# An antibody Fv against a Micromonospora stress response protein

Let's begin with the surface the binder covered: a patch of helices and adjoining loops, where aromatic and aliphatic side chains lay alongside several arginines. It belonged to our target, an Asp23/Gls24 family envelope stress response protein from Micromonospora.

Target sequence: MTGTLQRRGTSAQDRPVAPARPWTEEWLARLAADAARLTPAVSGPTAAVRVAGQAARIDLDLAVNYGTHLPTLAAAVRRRVTARIEAHTGLTVESVTVTVVDMLLPADPPTAGGDRPRGGGIPAAGG

The binder was an antibody Fv, with a heavy chain (HC) and a light chain (LC).

Starting design: VH: QVQLVQSGAEVKKPGASVKVSCKGSGYTFFKRILHWVRQAPGQRLEWIGEIVAALGETKYNQKFKGRVTLTVDISASTAYMELSSLRSEDTAVYYCARYQYLTSNPEEIWGQGTLVTVSS VL: DVVMTQSPLSLPVTPGEPASISCRSSQSLDDIDGGTVLNWYLQKPGQSPQLLIYGVSNRFSGVPDRFSGSGSGTDFTLKISRVEAEDVGVYYCMQLSPGSSTFGQGTKVEIK

Co-folded model of the target and the binder:
């Protein structure tokens, strides 16, 4: 069984070296998370970024303050993350999926008894 | 074709402020970072700061110690650089530029430059 | 801040001969703030800077193949395999990272 090694026409030493990508998906994920962190009421953002060609797909997990209007927050986060990724890289952001993984109580603690629901991710409304 | 067209030359006294405009064309103006760069006579190019046009969010070279303010009027497709408390060493040609940090397909555009002269 | 240092600062050349410009950074560009880029520009007399090379070694659209860039870490080089009259001007290296851009002093290339 011959493998798919038939790249004839030019030898390996004659082919132009493909330019290295100027970024890694891990680095893009950090940029996306940092952008999300700039949005008021957002805590602990983490991101995963996947790039295919000139297009990026971004998944964000984040925590928000309790009582936050999630559709408004998610739209703001998506807009900021999209704008910063596209501005720095020229990539097209195809999607930013925001998952709310926790809701945090205010810094001034109420009386004891934290019986708030222990949420899994709460998907924000898509934009 | 995308272009960046800057306002005309200015003569200012020390202590004054100057506001240079940079008008963009083409619908991608808002999808980029705009940079401001200056060049004093016989000197190197010096980065002043950047603004994410879609968001109005800025970062500045610390050398300018809060004397610079970058803004964008999206409806007019125009960016502005305001430099206050001018000194004679601020005499330079000021450029706006669109260049991207991390791309395999860069789009590079520079304005024609604006001479700002600061003299007593 | 990253300091970029070019040499030579003045480079008289004979048309048809090669030219080489060196750019050294004060710190490695391999991993500053997660992805620093090194670009080369030509500023012809009376004009704005023009991008020649981006990402160390990639020629910008329309740039002739006589221009090439190389390097890593702190040491970078722009080469012109055969200088032509239209290549005169000041060449700058630039380090670019999120929230920062830093230029070298420039190398003035002129015909002998």
């Amino acid at each position: 069984m011959t493998g798919t090694l038939q790249r004839r026409g030019t030898s390996a030493q004659d082919r132009p070296v493909a330019p290295a990508r100027p970024w890694t998906e891990e680095w893009l994920a950090r940029l996306a998370a940092d952008a999300a962190r700039l949005t008021p009421a957002v805590s602990g953002p983490t991101a995963a970024v996947r790039v295919a060609g000139q297009a990026a797909r971004i998944d964000l997990d984040l925590a928000v303050n309790y009582g936050t209007h999630l559709p408004t927050l998610a739209a703001a986060v998506r807009r900021r993350v999209t704008a910063r990724i596209e501005a720095h890289t020229g990539l097209t952001v195809e999607s930013v999926t925001v998952t709310v993984v926790d809701m945090l109580l205010p810094a001034d603690p109420p009386t004891a008894g934290g019986d708030r629901p222990r949420g899994g991710g709460i998907p924000a409304a898509g934009g | 074709q995308v272009q960046l067209v800057q306002s005309g030359a200015e003569v200012k006294k020390p202590g004054a402020s100057v506001k240079v405009s940079c008008k963009g064309s083409g619908y991608t103006f808002f999808k980029r970072i705009l940079h401001w760069v200056r060049q004093a006579p016989g000197q190197r190019l010096e980065w002043i700061g950047e603004i994410v046009a879609a968001l109005g969010e800025t970062k500045y070279n610390q050398k300018f110690k809060g004397r610079v303010t970058l803004t964008v009027d999206i409806s007019a497709s125009t960016a502005y650089m305001e430099l206050s408390s001018l000194r004679s060493e601020d005499t330079a040609v000021y450029y706006c530029a669109r260049y991207q940090y991390l791309t395999s397909n860069p789009e590079e555009i520079w304005g024609q430059g604006t001479l700002v002269t600061v003299s007593s | 801040d990253v300091v970029m240092t070019q040499s030579p600062l003045s480079l008289p050349v004979t048309p048809g001969e090669p030219a080489s410009i060196s750019c050294r950074s004060s710190q490695s560009l391999d991993d500053i703030d997660g992805g620093t880029v090194l670009n080369w520009y030509l500023q012809k007399p009376g004009q704005s800077p023009q991008l020649l090379i981006y990402g160390v070694s990639n020629r910008f659209s329309g740039v002739p193949d006589r221009f090439s860039g190389s390097g890593s870490g702190t040491d970078f080089t722009l080469k012109i395999s055969r200088v032509e009259a239209e290549d005169v001007g000041v060449y700058y290296c630039m380090q670019l990272s999120p929230g920062s851009s830093t230029f070298g002093q420039g190398t003035k290339v002129e015909i002998k």

I'll mark binder residues HC or LC, so any residue without that label is the target's. Numbering runs sequentially along each chain and follows no antibody scheme. Every structure here, and every gain, loss or tie, was computed rather than measured. Each variant made one replacement in the current lead, the best design up to that point, and was compared with it.

## The heavy chain around target A87

We start with HC I33T in CDR-H1, where the isoleucine rested against A87 and H88. This variant was a comparable predicted binder, and the starting design remained the current lead. The threonine formed a hydrogen bond to the backbone of A87, which may have made up for the lost packing.

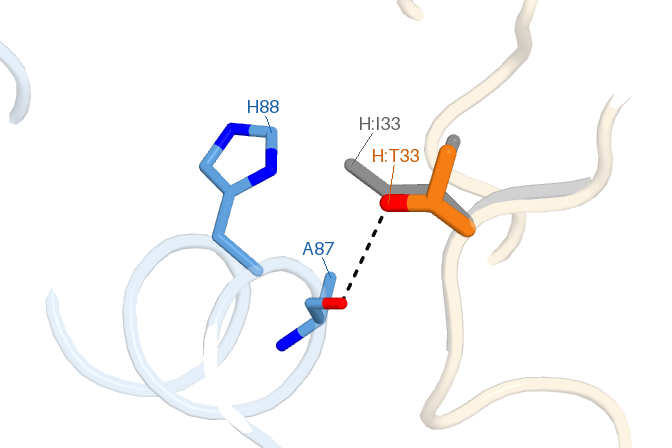
HC I33T beside target A87 and H88, with the old side chain gray, the new one orange and target residues blue. The close-ups each come from a single predicted structure, whose polar contacts are dashed; only those that persist from model to model count as bonds in the text.

Next came HC V52F in CDR-H2, at a valine that only grazed R84 and A87. The result was a poorer predicted binder. It could not be placed on the target with confidence, so I can only suggest that the ring was too large for the space.

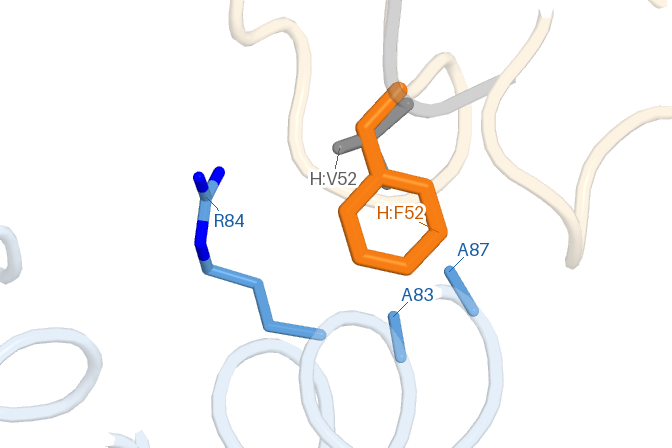
HC V52F, overlaid on the earlier design's pose, with target A83, R84 and A87.

## The light-chain loops and CDR-H2

Over in CDR-L1, LC D33E lengthened an aspartate that brushed W27. As a predicted binder, it was about level with the current lead. The glutamate reached W27 and R30 only lightly and formed no salt bridge, which probably explains why the extra length mattered so little.

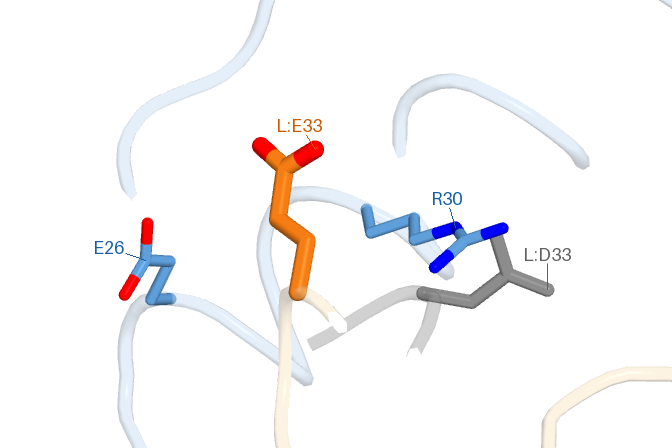
LC D33E near target E26 and R30, with the old binder overlaid on the new pose.

Now consider HC L55Q. This CDR-H2 leucine lay against R80, A83 and R84 on a target helix. Glutamine made a far poorer predicted binder, with no reliable pose. Remember that an arginine has a hydrocarbon stem beneath its charged tip. Those stems and the alanine likely offered a greasy surface that suited leucine better than a polar amide.

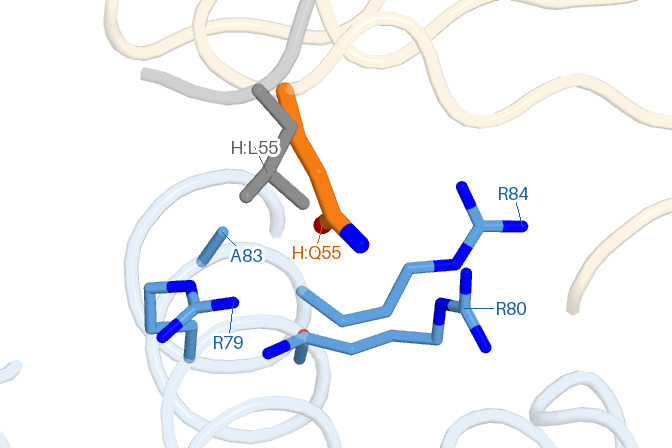
HC L55Q with target R79, R80, A83 and R84.

LC F60Y added a hydroxyl to a CDR-L2 phenylalanine that had no consistent contact with the target. It was neither a better nor a poorer predicted binder. The tyrosine also stayed out of the interface, and a new hydrogen bond elsewhere, from HC Y101 to H88, brought no evident advantage.

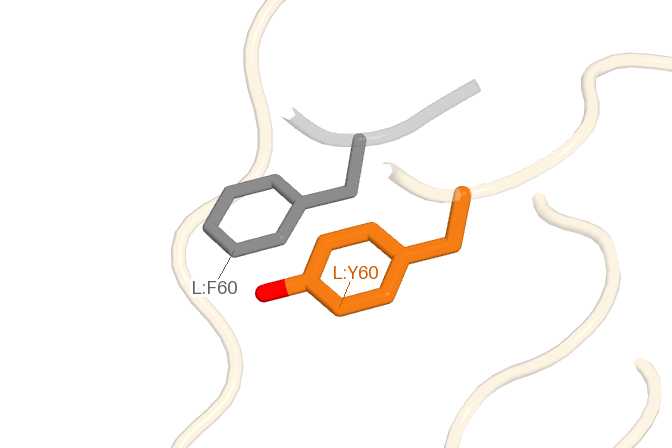
LC F60Y, with no target residue near enough to be drawn.

With HC V52I we return to the valine that skimmed R84 and A87. Here the variant was an equivalent predicted binder, and it was not carried forward. Isoleucine did pack more fully against both residues. Apparently there was room for one more carbon, but little reward for adding it.

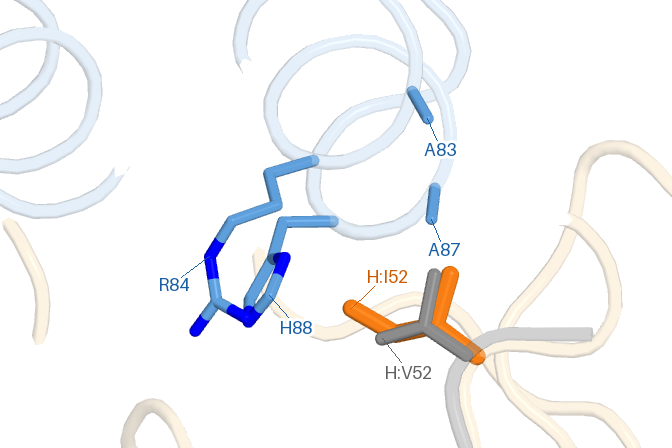
HC V52I among target A83, R84, A87 and H88.

HC L55G removed the side chain that covered R80, A83 and R84. What remained was a much poorer predicted binder, whose position on the target was uncertain. As with glutamine, lost hydrophobic packing was the likely cause, though glycine may also have loosened the loop.

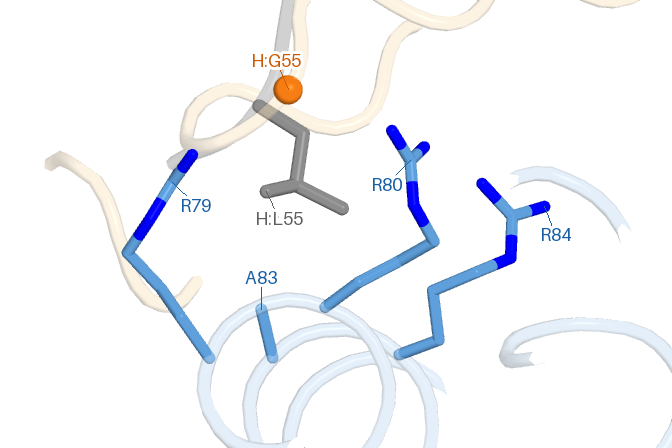
HC L55G, overlaid on the earlier design's pose, with target R79, R80, A83 and R84.

## CDR-H3 and CDR-H1

HC L102A shortened a CDR-H3 leucine that touched P22, W23, W27 and T89 and shared a backbone-to-backbone hydrogen bond with H88. The variant was about as good a predicted binder as the current lead. Alanine kept that bond and the contact with W27, while LC D33 settled against W27 too. So the leucine, for all its neighbours, seems to have contributed little that could not be made up.

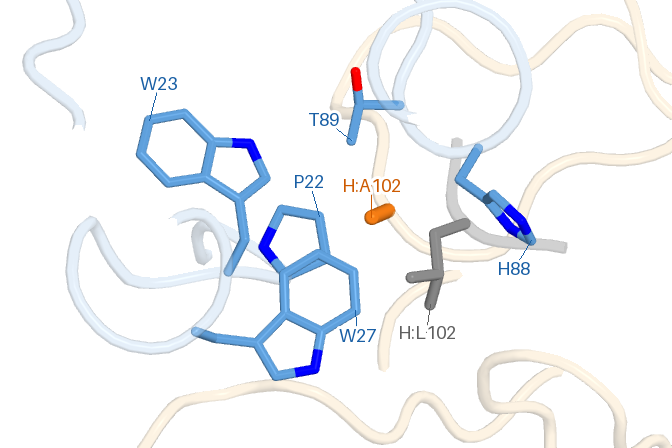
HC L102A with target P22, W23, W27, H88 and T89.

In CDR-H1, HC K31M replaced a lysine in glancing contact with E86 and A87. Methionine gave a poorer predicted binder and no trustworthy pose. Perhaps the lysine's positive charge had been attracted to E86, but such faint contacts do not settle the question.

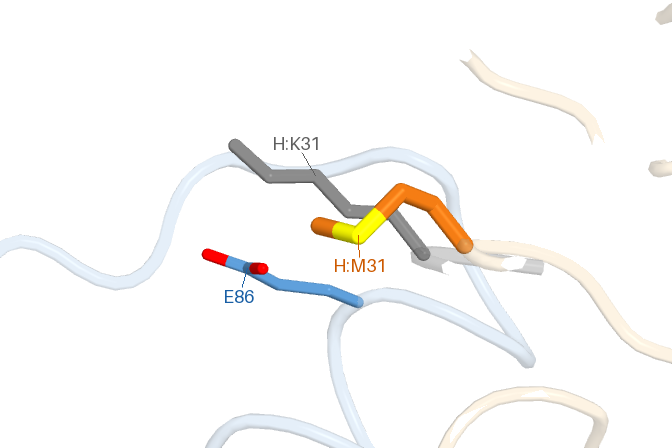
HC K31M beside target E86.

Then HC L102W put a tryptophan where the leucine met P22, W23, W27 and T89 and bonded to the H88 backbone. This was a poorer predicted binder, for which no dependable arrangement emerged. Since alanine had been tolerated, crowding by the large ring was a plausible reason.

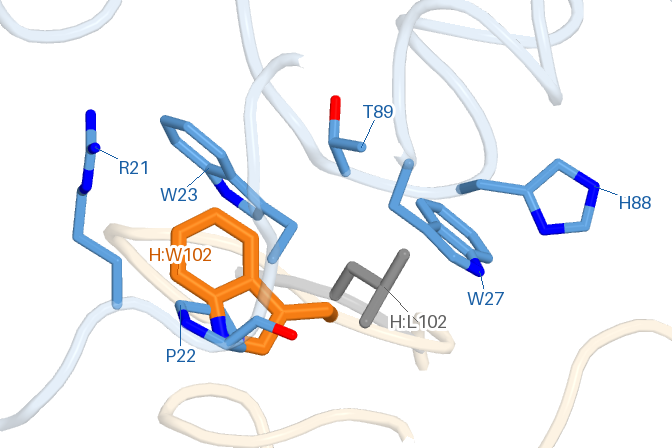
HC L102W, overlaid on the earlier design's pose, with target P22, W23, W27, H88 and T89.

HC R32W exchanged a CDR-H1 arginine that only just reached A87. The variant and the current lead were similar predicted binders, so the starting design still stood. Tryptophan made the same marginal contact, suggesting that neither side chain did much for the interface.

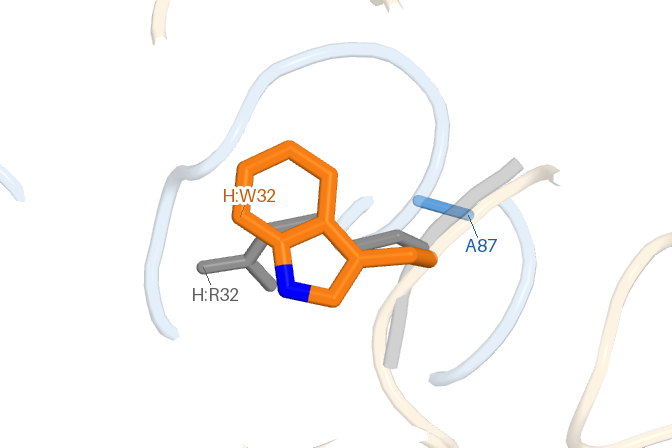
HC R32W beside target A87.

## CDR-L1 and CDR-H2 on the target helices

LC G35L placed a leucine in CDR-L1, where glycine had lightly touched P22 and W27. It was a far better predicted binder and became the current lead. The leucine packed against W27 and L31, and over on the heavy chain, HC Q100 gained a hydrogen bond to the A87 backbone. Most likely the new side chain buried a hydrophobic patch that glycine could not cover.

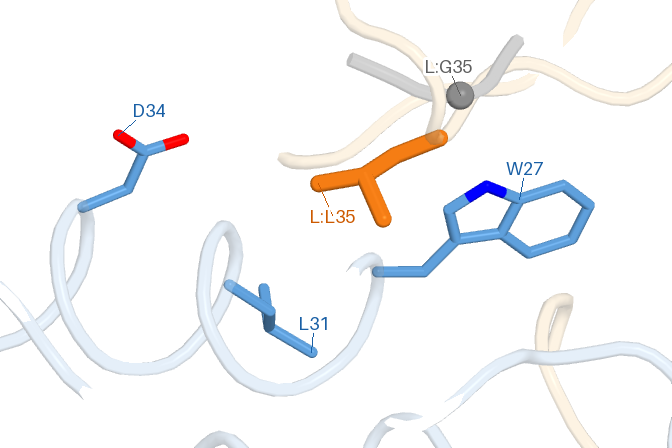
LC G35L near target W27, L31 and D34, with the old binder overlaid on the new pose.

On that background came HC L55Y, at the leucine that now lay across R79, R80, A83 and R84. Tyrosine produced a far poorer predicted binder, with no convincing placement. Taken with glutamine and glycine, this suggested that the site needed both the moderate size and the nonpolar character of leucine.

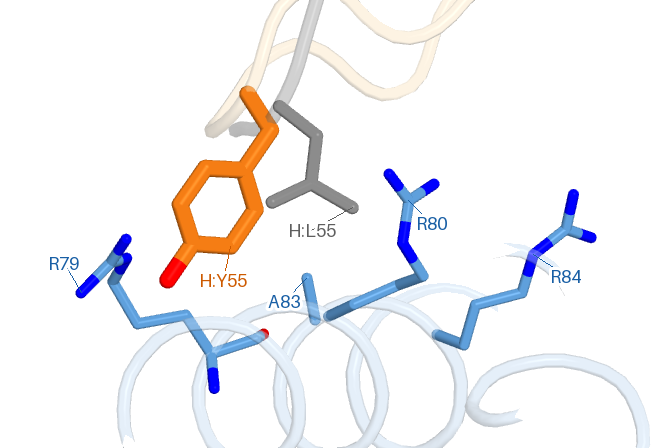
HC L55Y with target R79, R80, A83 and R84.

## CDR-H3 around target T89

HC Q100V replaced the CDR-H3 glutamine that bonded to the A87 backbone and leaned on H88. It proved a comparable predicted binder, and glutamine stayed in the current lead. The pose shifted, valine packed against T89, and the backbone of HC L102 gained a hydrogen bond to W23. These new contacts may have balanced the ones given up.

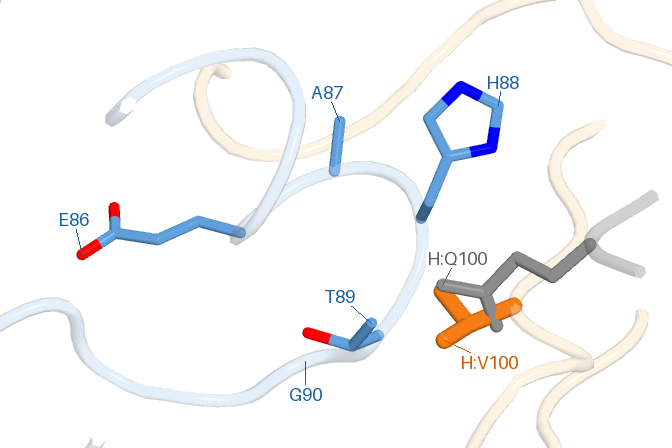
HC Q100V with target E86, A87, H88, T89 and G90.

HC T103S took a methyl group from a threonine that both packed against T89 and hydrogen-bonded to its backbone. The serine variant was a better predicted binder and took over as the current lead. It kept the hydrogen bond without the packing, the pose shifted, and LC L35 now reached R30 as well. The smaller side chain may have let the Fv sit more favorably, though the contacts alone do not prove it.

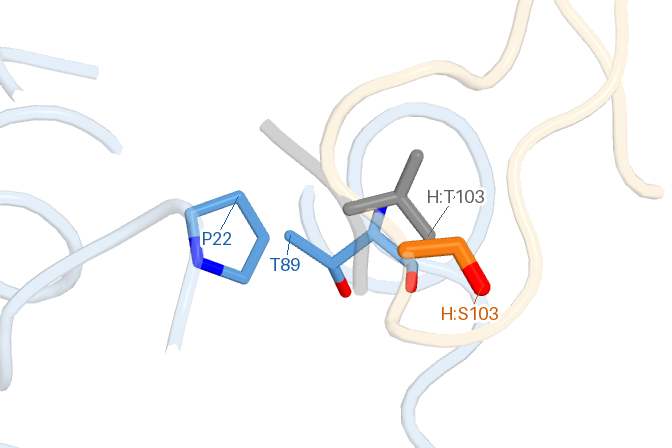
HC T103S near target P22 and T89, with the old binder overlaid on the new pose.

## The interface as a whole

The best design overall carried LC G35L and HC T103S. It was a far better predicted binder than the start, with an interface modelled at moderate confidence.

Final design: VH: QVQLVQSGAEVKKPGASVKVSCKGSGYTFFKRILHWVRQAPGQRLEWIGEIVAALGETKYNQKFKGRVTLTVDISASTAYMELSSLRSEDTAVYYCARYQYLSSNPEEIWGQGTLVTVSS VL: DVVMTQSPLSLPVTPGEPASISCRSSQSLDDIDGLTVLNWYLQKPGQSPQLLIYGVSNRFSGVPDRFSGSGSGTDFTLKISRVEAEDVGVYYCMQLSPGSSTFGQGTKVEIK

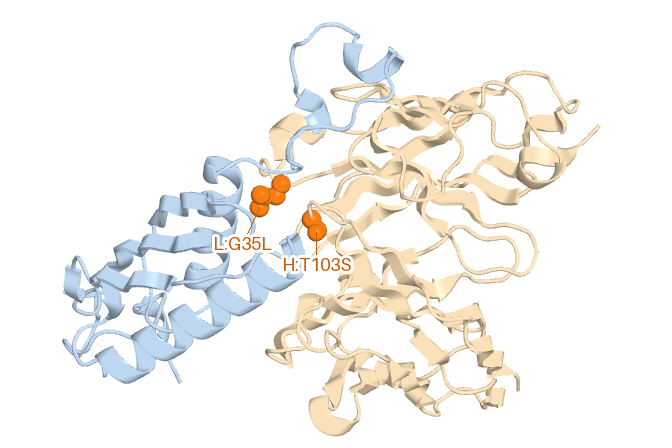
The final complex, with the target pale blue, the binder pale orange and side chains that differ from the start as orange spheres.

So what did this target want? The predictions favored leucine at two places: HC 55, across R79, R80, A83 and R84, and LC 35, against W27, R30 and L31. Beside the first, HC E57 formed salt bridges with R80 and R84. Beside the second, the LC G34 backbone bonded to W27. Neither neighbour was varied, so their importance remained untested.

In CDR-H3, the predictions favored a small hydrogen-bonding residue at HC 103, with serine ahead of threonine. They were indifferent to threonine at HC 33, isoleucine at HC 52, valine at HC 100 and alanine at HC 102.

What they argued against was a polar amide, a glycine or a tyrosine at HC 55, large aromatic rings at HC 52 and HC 102, and trading the lysine at HC 31 for an uncharged methionine.